# Binder edits against a YqcC-like protein

The target is a YqcC-like domain-containing protein from Gammaproteobacteria, possibly just one domain of it.

Target sequence: MTSHEALMEALERLVATLRSVDMWRVEEPPAAAFDSQQPFCVDTMELPQWLRYVFVARLETLAETEAPLPATCSVAPAIDTWLKEASPSVRRVVTEAVAEVDRIVTEA

Starting minibinder: MKSLQEVFKEFFRKAFLDPDFKKDLEKFLKKYKGRKSPNDEFYEELVEIILKYLEKYGAFDDLIKALREDNPEDYRFKAAAVAASMIIFWLLQQ

Structure prediction before any mutation:
């Protein structure tokens, strides 16, 4: 299995996880929100919007086009921290799904 | 009381206007350019840069409240690790 194929499978699992915890069905941000000059678009987006319309969308494109993957990816620590007020089960499953994506990109 | 999102929004606003931060980040990115292998050194160096500027801006007082952690040293490393993970993926978009 190639790293791009593994990445697509991990992204599919992440999307399924986000759907299962009601974090996937979020409104697309306005076009101007994508012009943010801050990490995570922290000034213009909520976390679920960023996960769907930036994180997943970008990595899916890289996997589908077999483009070079980033040398490292370490988003899961931020997700874990952002979700500290969520139920323990929601926090754990979302963080674990993101950590799998991080691992595949970093080890590719 | 500031949310975690508001604290990091303010941190990045200050950092990206700070010539010292920009210089440290540019030097760091120059070392990153052309590297094929991710390693712990890359992550640890970025965390150290972030810790320096979180301290410079006095951000830890707000972060302690927002993170609700008991151990002050855990707050410092956790905050820096969060900021580092945010910057690493932001670099992907460059």
């Amino acid at each position: 299995m190639t790293s791009h194929e593994a990445l697509m499978e991990a992204l599919e699992r992440l999307v399924a996880t986000l759907r299962s915890v009601d974090m996937w069905r979020v409104e697309e941000p306005p076009a101007a929100a994508f012009d943010s000059q801050q990490p995570f678009c922290v000034d213009t987006m909520e976390l679920p919007q960023w996960l769907r319309y930036v994180f997943v969308a970008r990595l899916e494109t890289l996997a589908e086009t077999e483009a070079p993957l980033p040398a490292t990816c370490s988003v899961a620590p931020a997700i874990d921290t952002w979700l500290k007020e969520a139920s323990p089960s929601v926090r754990r499953v979302v963080t674990e799904a993101v950590a799998e994506v991080d691992r595949i990109v970093t080890e590719a | 009381m500031k949310s975690l999102q508001e604290v990091f929004k303010e941190f990045f606003r200050k950092a990206f206007l700070d010539p010292d931060f920009k210089k440290d980040l540019e030097k760091f990115l120059k070392k990153y350019k052309g590297r094929k292998s991710p390693n712990d050194e890359f992550y640890e160096e970025l965390v150290e840069i972030i810790l320096k500027y979180l301290e410079k801006y006095g951000a830890f007082d707000d972060l302690i409240k927002a993170l609700r952690e008991d151990n002050p040293e855990d707050y410092r490393f956790k905050a820096a690790a969060v900021a580092a993970s945010m910057i690493i993926f932001w670099l992907l978009q460059q």

Nothing here is measured in a lab: the structures are predicted, and each effect is judged from a computed score.

## Round 1: P38L + K78H

Problem: What does P38L + K78H do to the starting design?

Solution: The pair is predicted to be beneficial and becomes the running best. In a binder loop, Leu38 rests against target Ala71 and Thr72, as proline did. In helix 5, Lys78 lay against target Thr81, near the like-charged Arg91; His78 hydrogen-bonds to Thr81 instead. Easing that repulsion may help, but neither edit is tested alone.

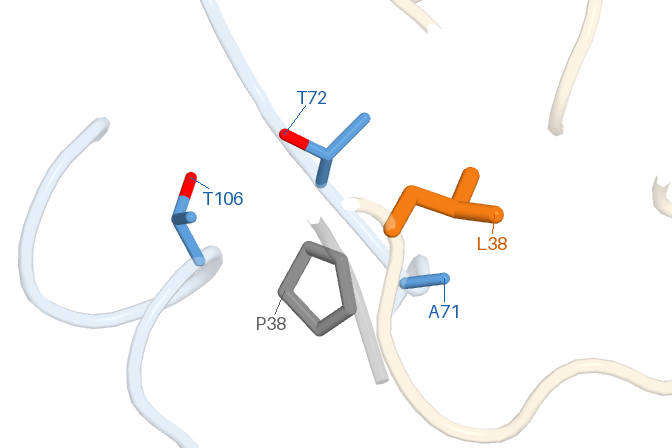
P38L beside target Ala71, Thr72 and Thr106, with the old side chain gray, the new one orange and target residues blue. In every panel, a dashed line is a polar contact in that particular model; the text follows the consensus of the predictions, so the two can differ.

## Round 2: L38I + F42R + D70E + S85T

Problem: How does L38I + F42R + D70E + S85T compare with the running best?

Solution: It is far inferior by the score, with no reliable pose. Binder Ser85 had hydrogen-bonded to the backbone of target Ser74, Val75 and Ala78, where threonine's extra methyl may not fit. Ile38 and Arg42 also alter side chains near target Thr72, so the cause is uncertain.

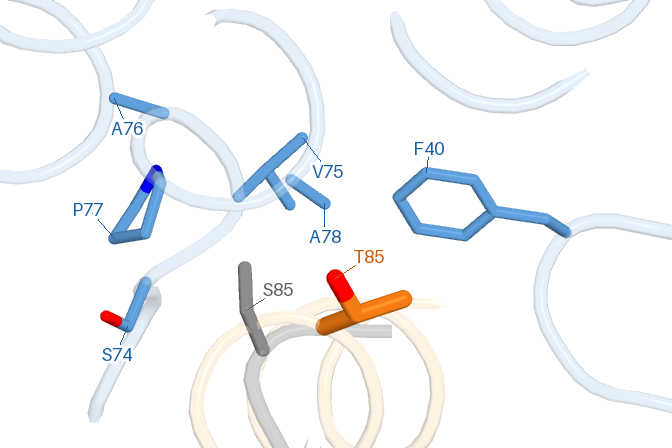
S85T laid onto the earlier pose, with target Phe40 and Ser74 through Ala78.

## Round 3: F8L + K9R + F12Q + L38S

Problem: What follows from F8L + K9R + F12Q + L38S?

Solution: The set is predicted to be strongly deleterious, and the binder cannot be placed confidently. In its first helix, Phe8 had lain against target Trp82, Lys9 against Asp43, and Phe12 against Gln38 and Pro39. Losing both rings and Leu38 plausibly removes too much nonpolar surface.

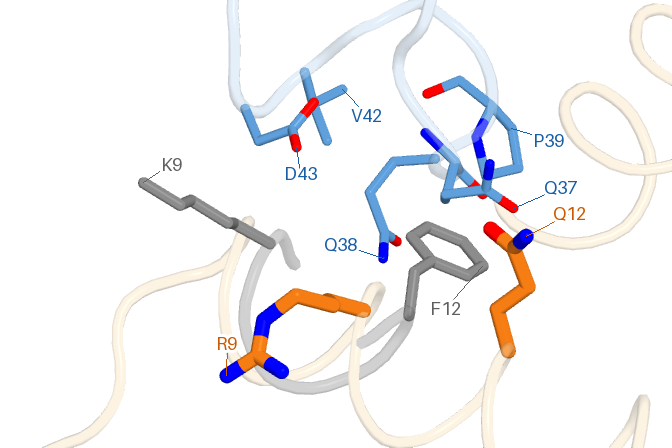
F12Q and K9R near target Gln38, Pro39 and Asp43.

## Round 4: S3T + L67M + M86Q + L92W

Problem: How does S3T + L67M + M86Q + L92W fare?

Solution: This variant is inferior by the score. Binder Met86 nestled against target Phe40, Val42 and Trp82; Gln86 hydrogen-bonds to Trp82 and touches Ala78 but loses Val42. Binder Trp92 leaves target Thr72, reaching Arg58 and Leu62 while keeping Pro70. Polarity in a greasy patch or excess bulk could be responsible. Contacts at binder positions 3 and 67 are unchanged.

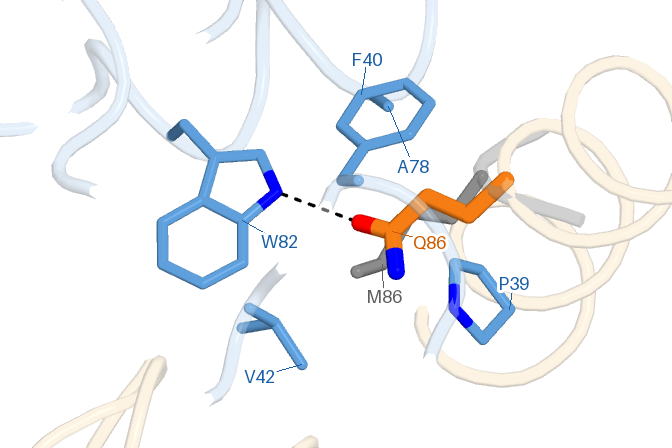
M86Q among target Phe40, Val42, Ala78 and Trp82.

## Round 5: F89L + W90Y

Problem: What is the effect of F89L + W90Y?

Solution: The prediction is strongly deleterious, with no dependable pose. Binder Phe89 had occupied a largely hydrophobic pocket of target Trp50, Phe55, Arg58, Leu59 and Val75, which leucine may underfill. Binder Trp90 had met target Gln37 and Pro39, and this round cannot separate the two edits.

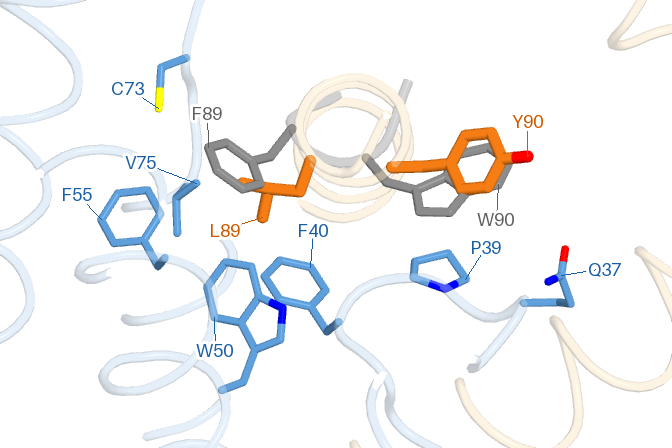
F89L and W90Y with target Gln37, Pro39, Trp50, Phe55 and Val75.

## Round 6: Q5K

Problem: What does Q5K do on its own?

Solution: It is predicted to be deleterious. Binder Gln5 hydrogen-bonded to the backbone of target Val42 and Met45. Lys5 keeps the Met45 bond and adds a salt bridge to Glu46, but loses the Val42 bond. The charge pair apparently does not make up for the amide's fit to this loop.

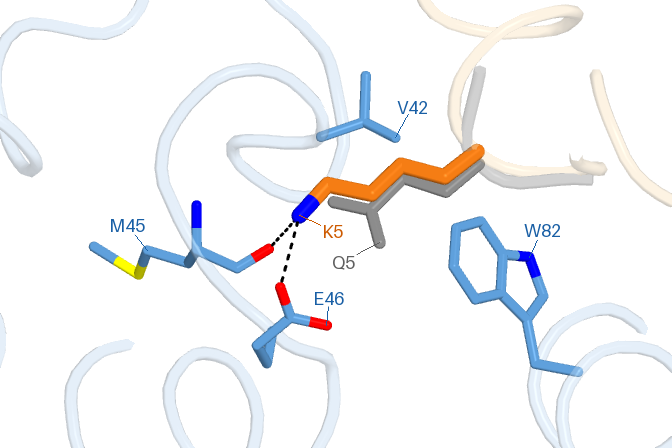
Q5K beside target Val42, Met45, Glu46 and Trp82.

## Round 7: R13Q + F16E + F42Q + M86D

Problem: Where does R13Q + F16E + F42Q + M86D rank?

Solution: It is far inferior by the score and yields no trustworthy pose. Binder Phe16 had covered target Pro39, and binder Met86 the patch around Phe40 and Trp82. Carboxylates are costly to bury, which could explain the result. The other two residues had only grazed the target.

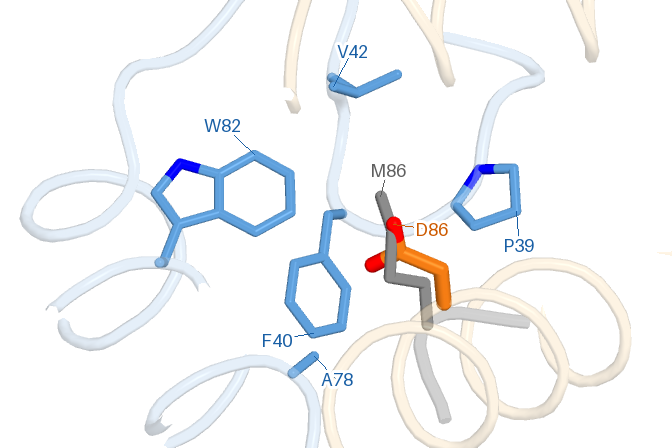
M86D laid onto the earlier pose, near target Phe40, Val42 and Trp82.

## Round 8: R13Q

Problem: What happens with R13Q alone?

Solution: The edit is predicted to be neutral and is not kept. Arginine and glutamine both just brush target Gln38, and a new hydrogen bond from binder Gln93 to target Arg58 brings no clear gain. Round 7's drop therefore probably comes from its other edits.

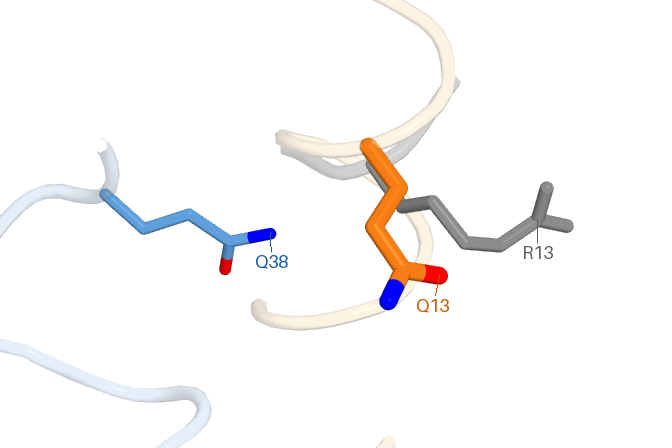
R13Q next to target Gln38.

## Round 9: S85V

Problem: How does S85V compare?

Solution: By the score it is far inferior, and no convincing pose emerges. Valine lacks the hydroxyl that binder Ser85 offers the target backbone around Val75, and it adds a branch. Either could be costly, though crowding would also fit the threonine result in round 2.

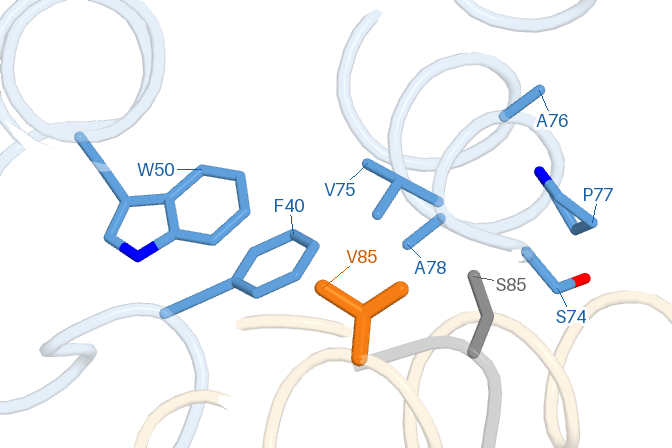
S85V laid onto the earlier pose, with target Phe40, Trp50 and Ser74 through Ala78.

## Round 10: Q5M + R13K + V82Q + S85T

Problem: What comes of Q5M + R13K + V82Q + S85T?

Solution: A strongly deleterious effect is predicted, with the binder's placement uncertain. Met5 cannot make glutamine's side-chain hydrogen bonds, Gln82 puts a longer, polar group where valine met target Ala78 and Thr81, and position 85 is again branched. Any of these may contribute.

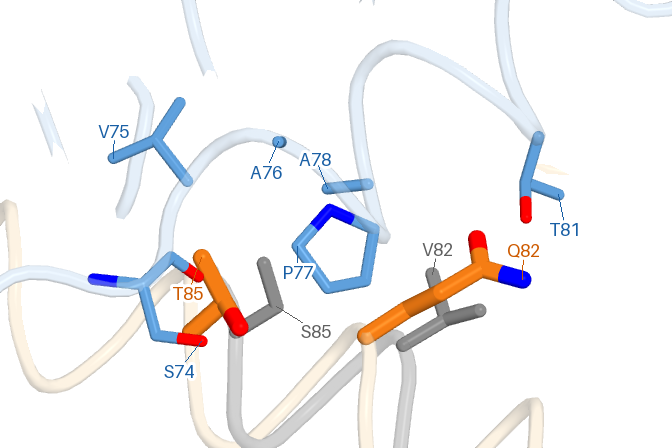
S85T and V82Q laid onto the earlier pose, near target Ser74, Val75, Ala78 and Thr81.

## Round 11: L92M

Problem: What is the effect of L92M?

Solution: The edit is predicted to be beneficial and joins the running best. Near the end of helix 5, Met92 touches target Pro70 and Thr72 just as leucine did, while binder Phe89 adds a contact with target Cys73. The flexible chain may settle better, but the contacts say little about why.

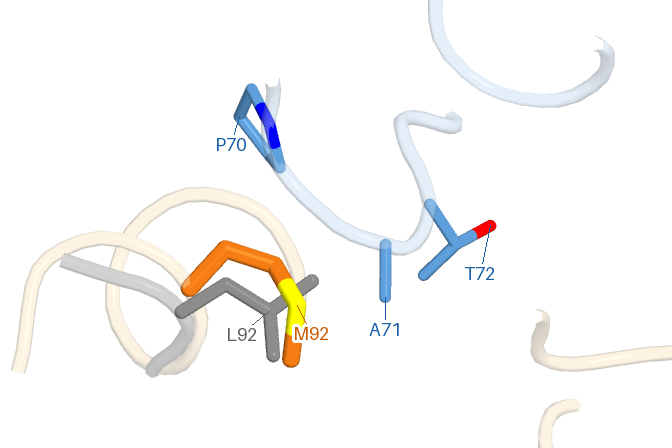
L92M against target Pro70, Ala71 and Thr72.

## Round 12: F42Y + L67M + W90Y + M92F

Problem: How does F42Y + L67M + W90Y + M92F fare?

Solution: Superior by the score, it becomes the running best. Binder Phe42 only skimmed target Thr72, whereas Tyr42 packs against it and forms a hydrogen bond. Binder Tyr90 keeps tryptophan's contact with target Pro39, adds Gln37 and Gln38, and hydrogen-bonds to the Gln37 backbone. Binder Met67 gains target Thr81, and Phe92 keeps Thr72 but leaves Pro70.

The new hydroxyls plausibly suit these polar loops, although no edit is isolated. Since Tyr90 is accommodated here, F89L becomes the likelier cause in round 5.

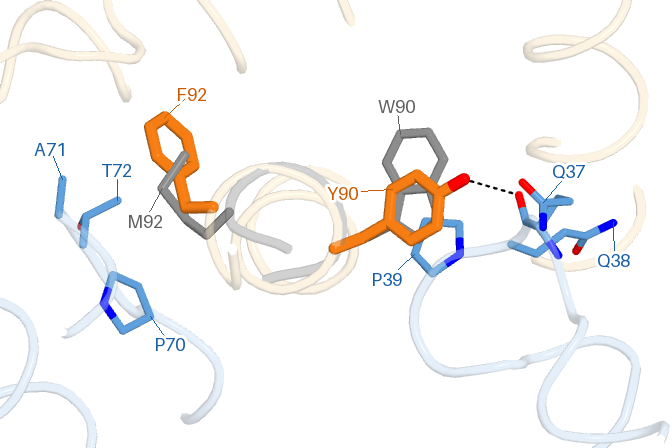
W90Y and M92F with target Gln37 through Pro39 and Pro70 through Thr72.

## Round 13: K9R + R68Y + E69F + V82E

Problem: What does K9R + R68Y + E69F + V82E do?

Solution: It is predicted to be strongly deleterious, leaving no credible pose. Tyrosine cannot keep the salt bridge from binder Arg68 to target Glu85, and binder Glu82 would press a charge against target Ala78 and Thr81. Both are plausible causes, but the other edits cannot be excluded.

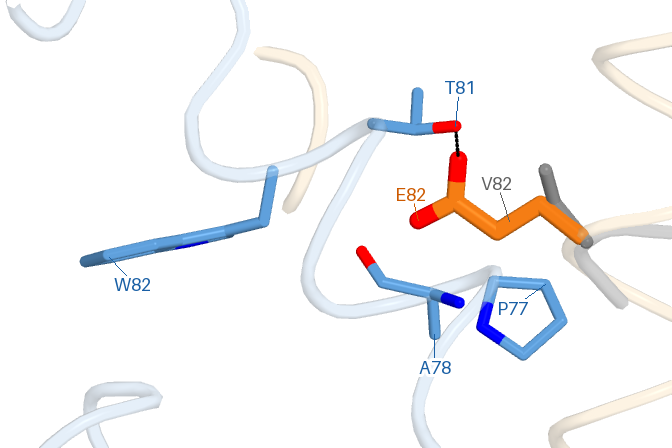
V82E near target Pro77, Ala78, Thr81 and Trp82.

## Round 14: L4A + F12L + E69D + Q94E

Problem: Where does L4A + F12L + E69D + Q94E rank?

Solution: The variant is far inferior by the score and has no well-defined pose. Binder Leu4 had leaned on target Thr81 and Trp82, and Phe12 on Gln38 and Pro39. Shrinking both probably loosens helix 1's fit. Binder Glu69 and Gln94 had made only glancing contacts.

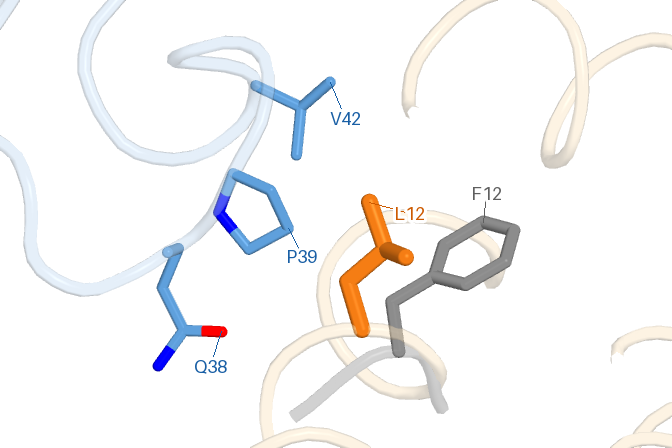
F12L beside target Gln38, Pro39 and Val42.

## Round 15: F92W

Problem: What happens with F92W alone?

Solution: The predicted effect is strongly deleterious. Binder Trp92 abandons target Thr72 for Leu62 and Pro70, echoing round 4. Binder Tyr42 loses its hydrogen bond to Thr72, and binder Ser85 and Phe89 lose packing with target Ala78 and Arg58, respectively. The larger ring seems to unsettle the surrounding interface.

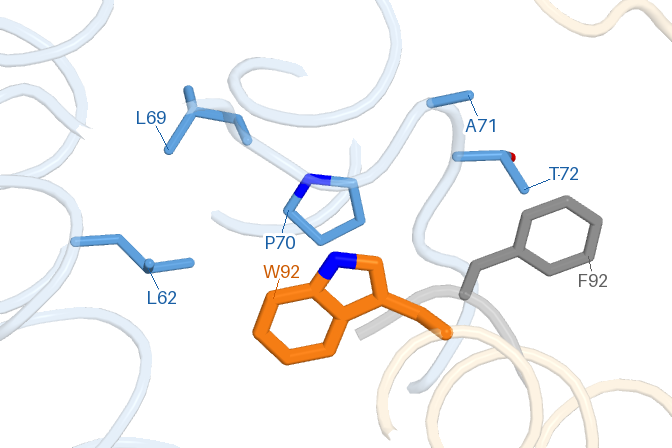
F92W among target Leu62, Pro70 and Thr72.

## Round 16: N39A + A81Y

Problem: What follows from N39A + A81Y?

Solution: The pair is predicted to be neutral and is not kept. Binder position 39 has no consistent target contact either way. Binder Tyr81 reaches target Pro77, which alanine did not, and binder Tyr43 now meets target Ser74. Added contact does not necessarily improve a design.

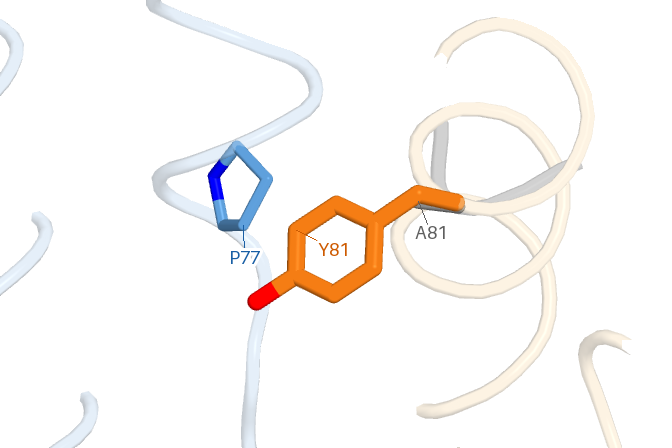
A81Y beside target Pro77.

## The final design

The overall best comes from round 12 and carries P38L + F42Y + L67M + K78H + W90Y + L92F. It is far superior to the start by the score, with a confidently predicted interface.

Final sequence: MKSLQEVFKEFFRKAFLDPDFKKDLEKFLKKYKGRKSLNDEYYEELVEIILKYLEKYGAFDDLIKAMREDNPEDYRFHAAAVAASMIIFYLFQQ

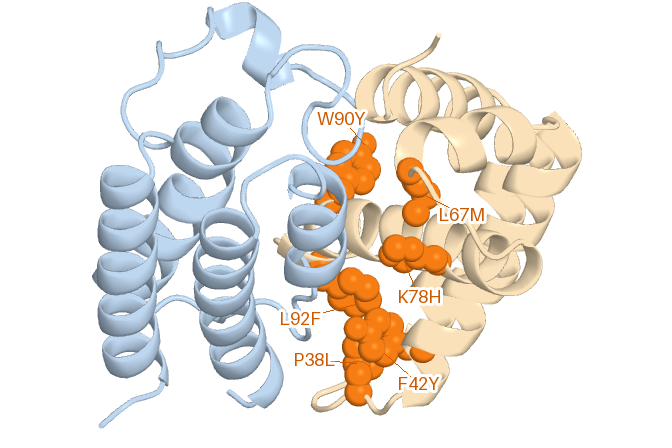
The final complex, with the target pale blue, the binder pale orange and the side chains changed from the start as orange spheres.

## What this target wants

The predictions favor a binder whose helix 5 supplies a small hydroxyl at Ser85 for the target backbone, an aromatic Phe89 for the Trp50 and Phe55 pocket, and nonpolar Val82 and Met86. On helix 1, they favor the Gln5 amide and hydrophobic Leu4, Phe8, Phe12 and Phe16 against target Trp82 and the Pro39 loop. Around these, the best design has hydrogen-bonding Tyr42, His78 and Tyr90, a salt bridge from Arg68, and phenylalanine at 92, where methionine also does well.

Single edits argue against lysine at binder position 5, valine at 85 and tryptophan at 92. Combined edits suggest, less firmly, avoiding threonine at 85, polar or charged groups at 82 and 86, and smaller replacements for the interface phenylalanines.